# Fitting an antibody to the hydrophobic and acidic surfaces of VapC

A surface that sets hydrophobic side chains beside a cluster of carboxylates poses two problems at once. A binder must match the shape of the nonpolar patch, and it must offer polar partners to the acids it shields from water. The largely helical site studied here, on the ribonuclease VapC from Pseudomonadota, posed both to an antibody Fv.

Target sequence: MPADIAFDSNMVLYLLSTEEAKAETAARLLSQKGVVSVQVLNEVSNVMRRKWQMDWEEIDDFLQALMPVCIIRPLTLSVHRLGLDLARRHHFSIYDAMIVAAAIDSGCRVLYSEDMQHGFTVESLQIINPFHA

Starting Fv: VH: QVELVQSGAEVKKPGESLKISCKGSGYIFDFYYIGWVRQAPGKGLEWMGIIFPGRGETRYSPSFQGQVTISADKSISTAYLQWSSLKASDTAMYYCARILLPTRGGIFDYWGQGTLVTVSS VL: DIALTQPASVSGSPGQSITISCTGTSSDFGPGNYVSWYQQHPGKAPKLMIYEYSKRASGVSNRFSGSKSGNTASLTISGLQAEDEADYYCSSSDTSGKYIVFGGGTKLTVL

Co-folded model of the target and the binder:
């Protein structure tokens, strides 16, 4: 299934935030069934475990609830190669580059991210910060 | 806007069954725990238990294990609290609340309006 | 068995500061066991004020602050106002994360 939008890790994490406006925005955008790469799942899991001290059952509960709402995309060798090329050309961190690469590989036109540069365009993908006033 | 709306007040006799409801709106119901809290007249808050509607997993306070049943129907965004045989001591206000992170001390960020249950002998 | 002990009541005059304590009764009340605080006016549902010991919930006045020291969490209300008169509850979980517990509650009277 082609997807139009993809999500960075903070978009998923805001579902569990007490920041009401950001949580509402994240819920609205995630209900549109966009792409979440396995790299995003790794980063979300790490934050939940290390920073939020969630137990493994709570992490599994959340991830299992998330999966039917999103299109989950693996990190293939071809995506990884594209990601390294993007990191080299555009100075993304390795992990951000993998997220961008997975979004491009999935045919997305938009990647929602708070931490990457708002408005930046890579190939056919535009990075948008939905919290940008 | 997150909202939890509970079913109306109940007047019952000892031995009767009862099921009260808590309907969530304005958020993705499946992603959050719902907890039930009892407050007897003039008393404090008592945590009864929680459910994660996305998987149907429940946990109960030891004081309420075997005394009530917590359930949910995620297709209609509703959690339930149920007694098979009410006692006079079940007379209380019952709140549902959304729980953001139960292992972080419980963050009950949105509460229902409460359901008053009166059980008279 | 985790219990949270609060004073039954506290009082203060308008403009003063007061502190409400919440003390765990078990060594299982460890550093990862966060505390939340709730305000409840008569006839109303509780309202989240403070979470994770010291973080204010959305829309809560900066007159409310929270802290911890050892096995005791504290809620401080500065610049007391008449509308602060309410019952206040702390909550926490055990170290296993399987149980959530509320303190017994503290009635705040503004004189």
């Amino acid at each position: 299934m082609p997807a139009d939008i993809a999500f960075d890790s903070n978009m998923v994490l805001y579902l569990l935030s007490t920041e009401e406006a950001k949580a509402e925005t994240a819920a609205r955008l995630l209900s549109q069934k966009g792409v979440v790469s396995v790299q995003v799942l790794n980063e979300v899991s790490n934050v939940m475990r290390r920073k939020w001290q969630m137990d493994w059952e709570e992490i599994d509960d959340f991830l299992q609830a998330l999966m039917p709402v999103c299109i989950i995309r693996p990190l293939t060798l071809s995506v990884h190669r594209l990601g390294l090329d993007l990191a080299r050309r555009h100075h993304f961190s390795i992990y951000d580059a993998m997220i961008v690469a997975a979004a491009i590989d999935s045919g997305c036109r938009v990647l929602y991210s708070e931490d990457m540069q708002h408005g930046f365009t890579v190939e056919s993908l535009q990075i948008i910060n939905p919290f940008h006033a | 806007q997150v909202e939890l709306v509970q079913s109306g007040a109940e007047v019952k006799k000892p031995g009767e069954s009862l099921k009260i409801s808590c309907k969530g709106s304005g958020y993705i119901f499946d992603f959050y725990y719902i907890g039930w809290v009892r407050q007897a007249p003039g008393k404090g808050l008592e945590w009864m238990g929680i459910i994660f509607p996305g998987r149907g997993e429940t946990r109960y306070s030891p004081s309420f294990q075997g005394q009530v049943t917590i359930s949910a129907d995620k297709s209609i965004s509703t959690a339930y609290l149920q007694w098979s045989s009410l006692k006079a001591s079940d007379t209380a206000m019952y709140y549902c609340a959304r729980i953001l992170l139960p292992t972080r001390g419980g963050i009950f960020d949105y509460w229902g309006q409460g359901t008053l249950v009166t059980v008279s002998s | 068995d985790i219990a949270l002990t609060q004073p039954a009541s506290v009082s203060g005059s308008p403009g003063q500061s007061i502190t409400i304590s919440c003390t765990g009764t078990s060594s299982d009340f460890g550093p990862g066991n966060y505390v939340s605080w709730y305000q409840q006016h008569p006839g109303k549902a509780p309202k989240l004020m403070i979470y994770e010991y010291s973080k204010r919930a959305s829309g809560v006045s900066n007159r409310f602050s929270g802290s911890k020291s050892g096995n005791t969490a504290s809620l401080t209300i500065s610049g007391l106002q008449a509308e602060d008169e309410a019952d206040y509850y702390c909550s926490s979980s055990d170290t296993s994360g399987k149980y959530i517990v509320f303190g017994g509650g503290t009635k705040l009277t503004v004189l």

Every structure and outcome below was computed, and none rests on a binding measurement. Each round compared one mutation with the parent, the best design up to that point. Binder residues are marked VH or VL, and numbering is sequential along each chain, without an antibody numbering scheme.

## The hydrophobic patch and the rim around target Trp52

In round 1, predicted binding to the target after VH F31L improved greatly. In CDR-H1, VH Phe31 had lain against target Leu15, Phe62, Ala65, Leu66 and Val69, whereas leucine kept only Phe62, Ala65 and Leu66. VH Ile28 now reached target Val69, and VH Leu100 left target Thr18. The smaller aliphatic side chain probably fitted this helical surface more comfortably than a rigid ring, despite its shorter reach. The variant became the parent.

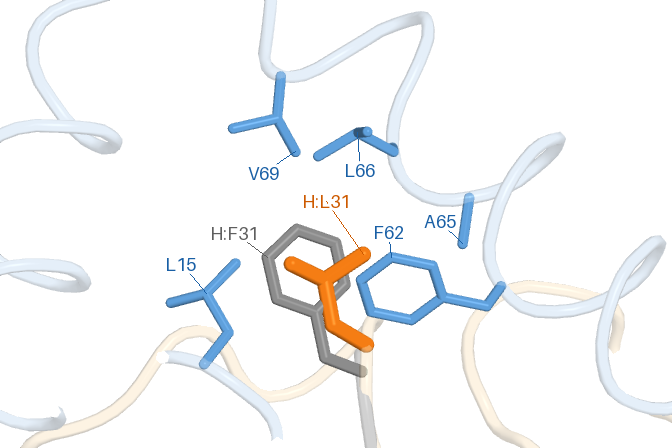
VH F31L, with the old side chain gray, the new one orange, and target Leu15, Phe62, Ala65, Leu66 and Val69 blue. Only one of the repeated predictions is pictured each time, with dashes for its possible hydrogen bonds; only those that persist from model to model count as bonds in the text.

Consider VH R104M in round 2, which worsened modelled binding and was dropped. VH Arg104, in CDR-H3, had rested on target Trp52 and hydrogen-bonded to its backbone. Methionine kept only the packing. The missing bond was the visible difference, although one substitution could not establish it as the cause.

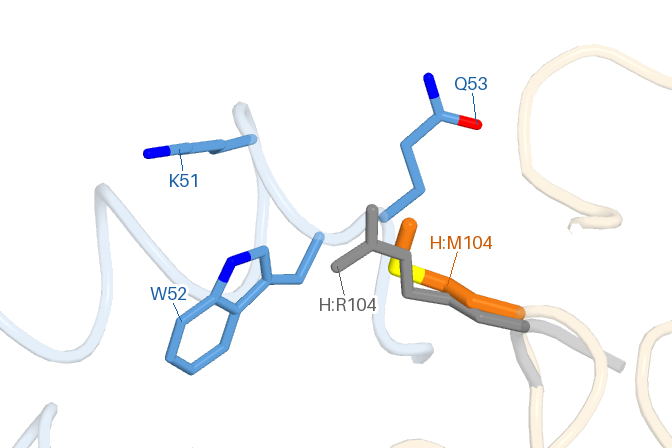
VH R104M beside target Lys51, Trp52 and Gln53.

Round 3, VH F52L, left predicted affinity diminished relative to the parent, which was kept. The CDR-H2 ring had spanned target Asp61 and Ala65, but leucine touched only Asp61. VH Leu31 also lost target Phe62, while VH Ile28 gained target Leu30. This position appeared to need the breadth of the ring, so the exchange that had helped at VH 31 did not transfer.

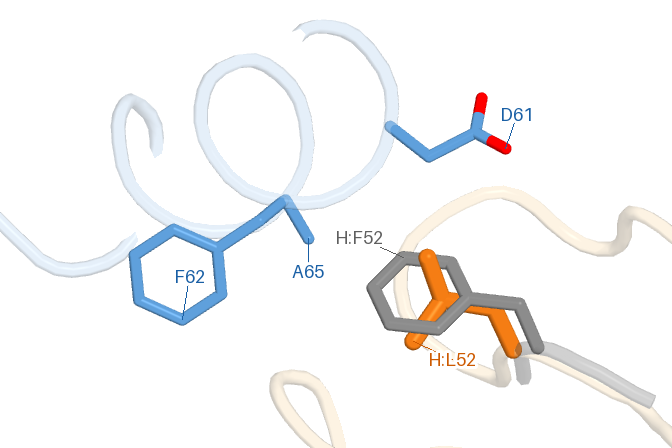
VH F52L with target Asp61, Phe62 and Ala65.

Following VH L31Y in round 4, the target was expected to be bound far worse than by the parent. Leucine had nestled against target Phe62, Ala65 and Leu66. The tyrosine variant could not be placed reliably on the target, so its contacts were unknown. A bulky ring with a hydroxyl plausibly suited this nonpolar patch poorly, and leucine stayed.

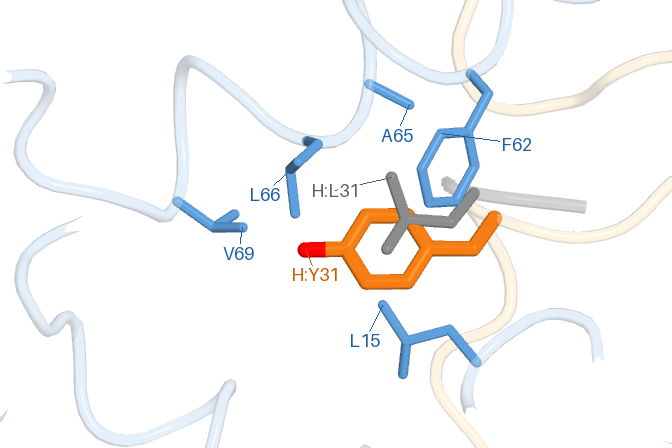
VH L31Y with target Leu15, Phe62, Ala65, Leu66 and Val69.

## The acidic helix and the loop leading into it

In round 5, computed binding after VH E57N improved. The CDR-H2 glutamate had held its negative charge close to target Asp61. Asparagine hydrogen-bonded to that aspartate, and VH Tyr33 gained packing against it too. Replacing a repelling carboxylate with a neutral hydrogen-bond donor was the likely benefit, and the mutation was carried forward.

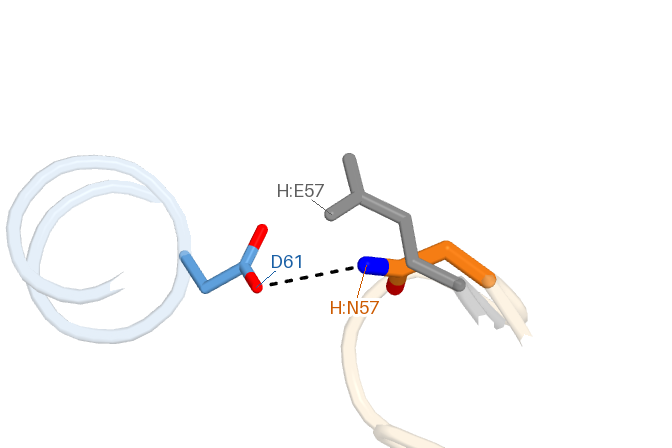
VH E57N next to target Asp61.

Round 6 brought VH T103S, which improved predicted binding and joined the parent. In CDR-H3, threonine had touched target Asp55 and hydrogen-bonded to target Glu58. Serine did both, while adding a hydrogen bond to the backbone of Asp55 and another from its own backbone to Glu58. Removing the methyl group may have let the loop settle more closely at the start of the helix.

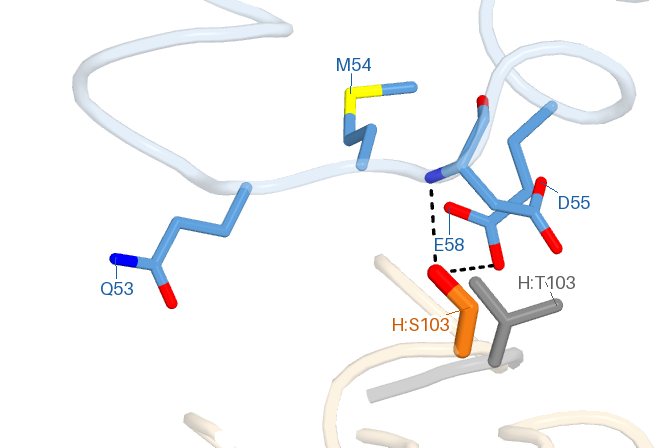
VH T103S with target Gln53, Met54, Asp55 and Glu58.

With VH S103K in round 7, modelled affinity fell below the parent's. Lysine formed salt bridges with target Asp55 and Glu57, but gave up serine's side-chain hydrogen bonds to target Glu58 and the Asp55 backbone. VH Tyr33 lost its packing on target Glu58 and Asp61, and VH Pro102 lost its own on Glu58. Complementary charge apparently could not repay the disturbed fit, so serine remained.

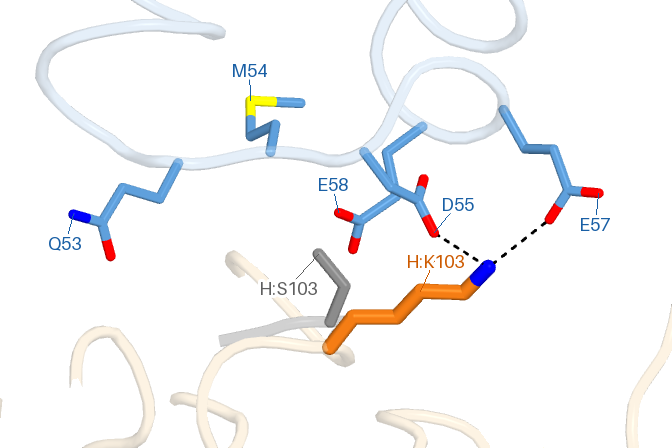
VH S103K with target Asp55, Glu57 and Glu58.

Following VH S103R in round 8, the target was predicted to be held less well than by the parent. Arginine made a salt bridge with target Asp55 and kept the backbone bond to target Glu58, but the hydroxyl's bonds were gone. So were the packing of VH Tyr33 on Glu58 and a salt bridge from VH Arg59 to target Glu57. A long cation again seemed to cost its neighbours their contacts, and it was rejected.

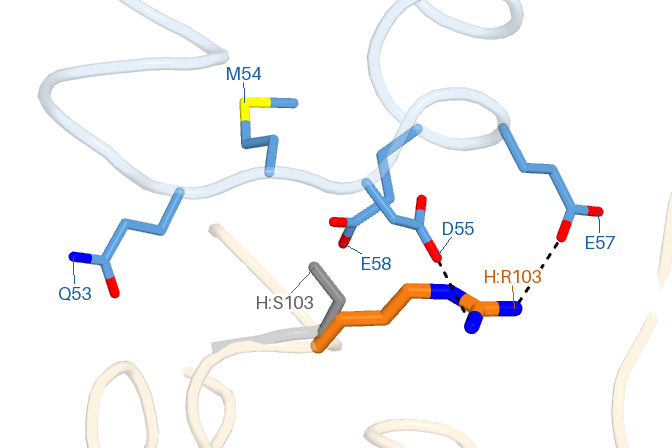
VH S103R with target Asp55, Glu57 and Glu58.

In round 9, predicted binding after VH R104I was about unchanged, and the parent stood. Isoleucine stayed on target Trp52 but lost arginine's bond to that backbone and its contact with target Gln53. VH Leu101 exchanged target Met54 for Leu16 and Trp52, and its backbone bonded to target Glu58. Meanwhile, VH Leu31 left target Phe62, and VL Ser58 lost a hydrogen bond to target Glu20. The gains may have offset the losses, and the bond to Trp52 was evidently not indispensable.

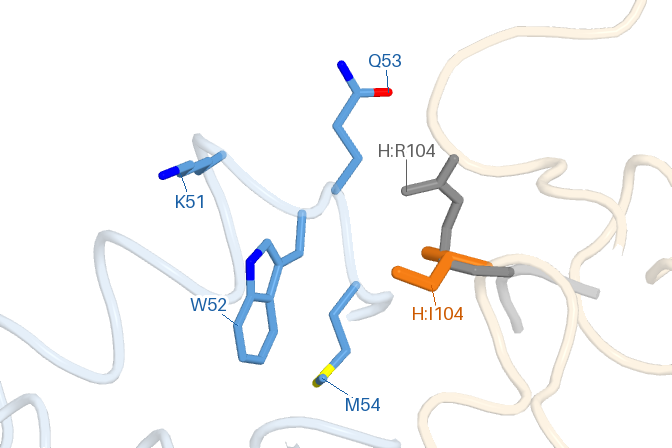
VH R104I beside target Lys51, Trp52, Gln53 and Met54.

Consider VH S103H in round 10, which weakened computed binding and was set aside. Histidine lay against target Asp55 and Glu58 and hydrogen-bonded to Asp55, yet did not reproduce the hydroxyl's bonds to Glu58 and the Asp55 backbone. VH Tyr33 again came off target Glu58. Because histidine is mostly neutral, this suggested that bulk was more of a problem here than charge.

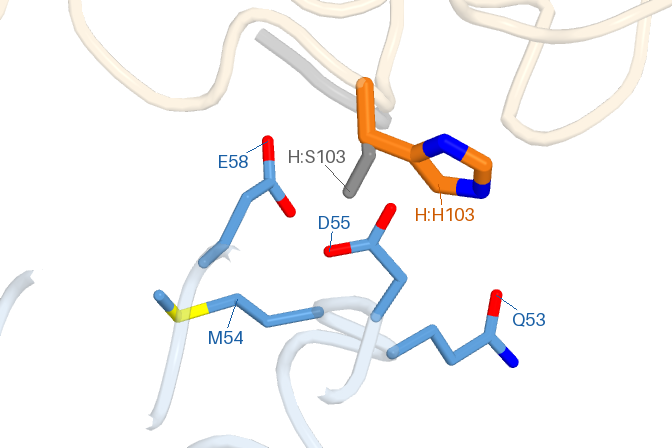
VH S103H with target Gln53, Met54, Asp55 and Glu58.

## Target Thr18 and the CDR-H3 footprint

Round 11, VL Y51F, roughly retained the parent's predicted affinity and was not adopted. This framework tyrosine had both touched and hydrogen-bonded to target Thr18. Phenylalanine preserved the packing alone, and the bond from VL Ser58 to target Glu20 also disappeared. Neither bond seemed to contribute much, perhaps because water could replace them.

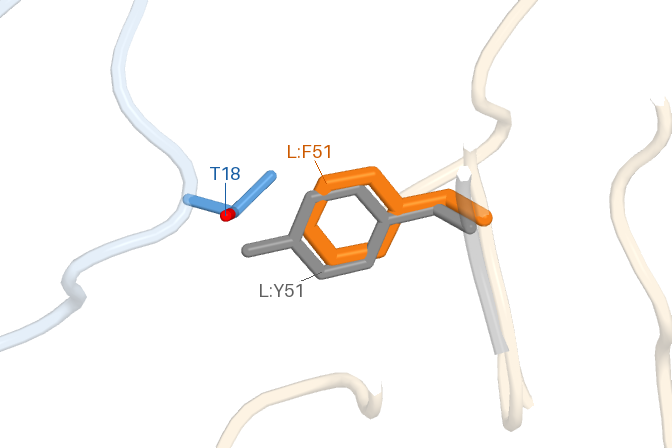
VL Y51F next to target Thr18.

Following VH S103N in round 12, the target was expected to be bound more weakly, so the parent was kept. Like histidine, asparagine hydrogen-bonded to target Asp55, packed on it and Glu58, and retained the backbone bond to Glu58. Serine's hydroxyl bonds were lost, as was the contact of VH Tyr33 with target Glu58. Even a modest polar side chain appeared too large to copy serine's geometry.

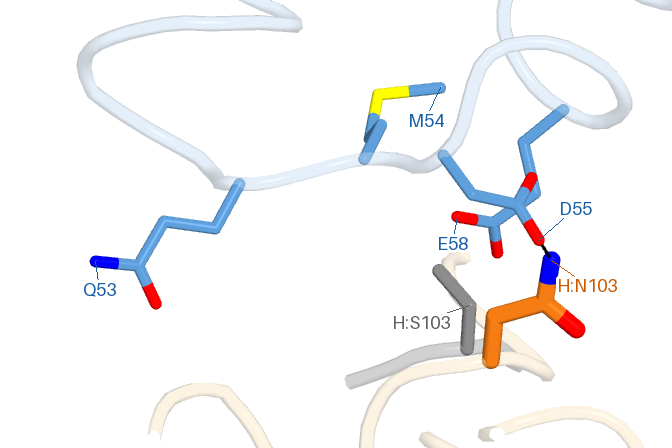
VH S103N with target Gln53, Met54, Asp55 and Glu58.

In round 13, modelled binding after VH I107T stayed much the same. The CDR-H3 isoleucine had leaned on target Thr18, which the smaller threonine only grazed. That packing was probably a minor contribution, and the parent kept its isoleucine.

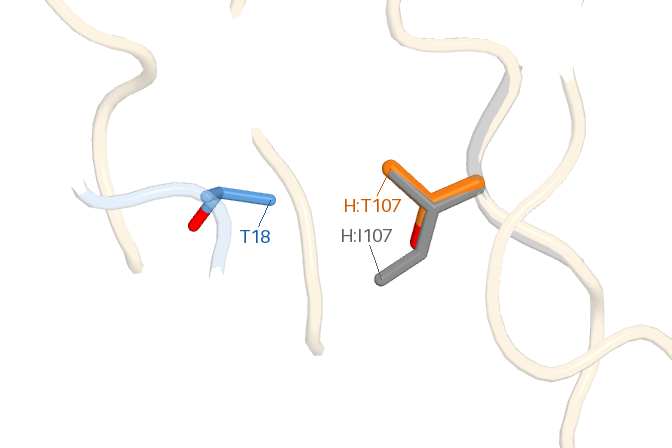
VH I107T next to target Thr18.

Take VH R104F in round 14, which worsened predicted binding and was discarded. Arginine had lain along target Trp52 and Gln53 and bonded to the Trp52 backbone, whereas phenylalanine merely brushed Gln53. VH Ser103 also lost its packing on target Asp55. Like methionine, and unlike isoleucine, phenylalanine brought no compensating contacts elsewhere, which may explain the difference among them.

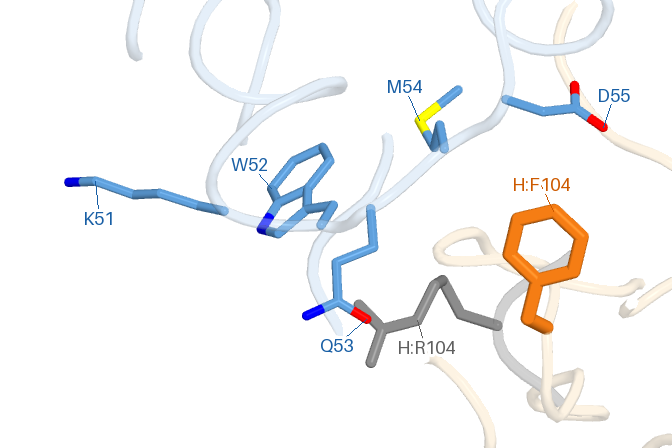
VH R104F beside target Trp52, Gln53 and Asp55.

With VH P102T in round 15, computed affinity remained near the parent's. The CDR-H3 proline had rested against target Glu58, and threonine instead hydrogen-bonded to it through both backbone and side chain. Trading packing for polar bonds seemed to break even, and proline stayed.

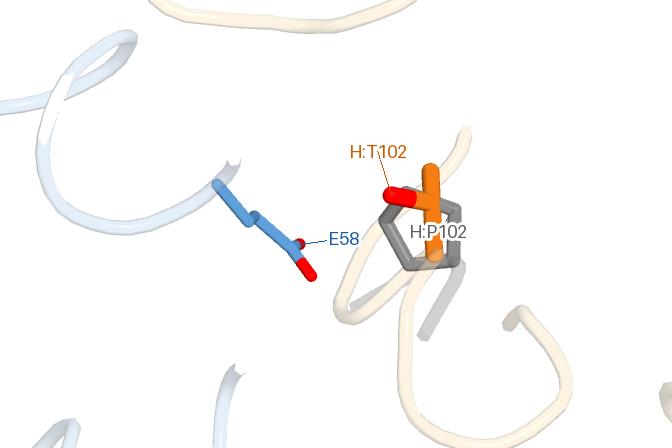
VH P102T next to target Glu58.

## The whole interface

The best design overall carried VH F31L+E57N+T103S. It was predicted to bind far better than the starting Fv, and its interface was modelled with confidence.

Final Fv: VH: QVELVQSGAEVKKPGESLKISCKGSGYIFDLYYIGWVRQAPGKGLEWMGIIFPGRGNTRYSPSFQGQVTISADKSISTAYLQWSSLKASDTAMYYCARILLPSRGGIFDYWGQGTLVTVSS VL: DIALTQPASVSGSPGQSITISCTGTSSDFGPGNYVSWYQQHPGKAPKLMIYEYSKRASGVSNRFSGSKSGNTASLTISGLQAEDEADYYCSSSDTSGKYIVFGGGTKLTVL

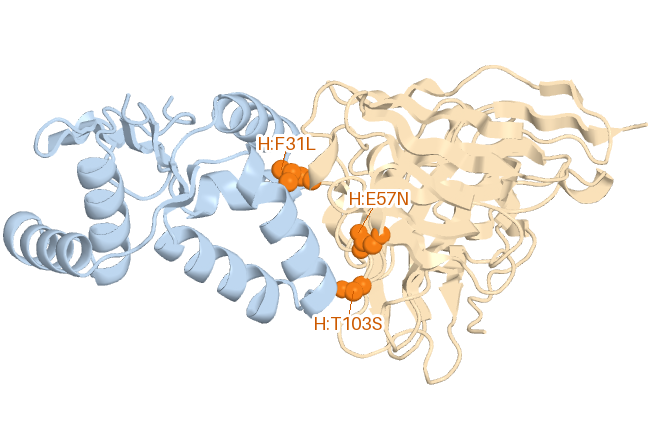
The final complex, with the target pale blue, the binder pale orange, and the side chains changed by VH F31L+E57N+T103S as orange spheres.

On the hydrophobic patch, the predictions favored matching side-chain shape to each position. Leucine was preferred at VH 31, against target Phe62, Ala65 and Leu66, while phenylalanine was preferred at VH 52, across target Asp61 and Ala65.

Along the acidic stretch, they favored compact, neutral hydrogen-bond donors: asparagine at VH 57 for target Asp61, and serine at VH 103 for target Asp55 and Glu58. VH Tyr33, Arg55 and Arg59 also engaged the target's acids, but were never varied. Arginine or isoleucine served at VH 104, and VH 102, VH 107 and VL 51 each tolerated the one substitution tried.

The predictions argued against aromatic rings at VH 31, leucine at VH 52, a negative charge at VH 57, and methionine or phenylalanine at VH 104. At VH 103 they favored serine over every larger residue tried, even those that offered this acidic surface a salt bridge.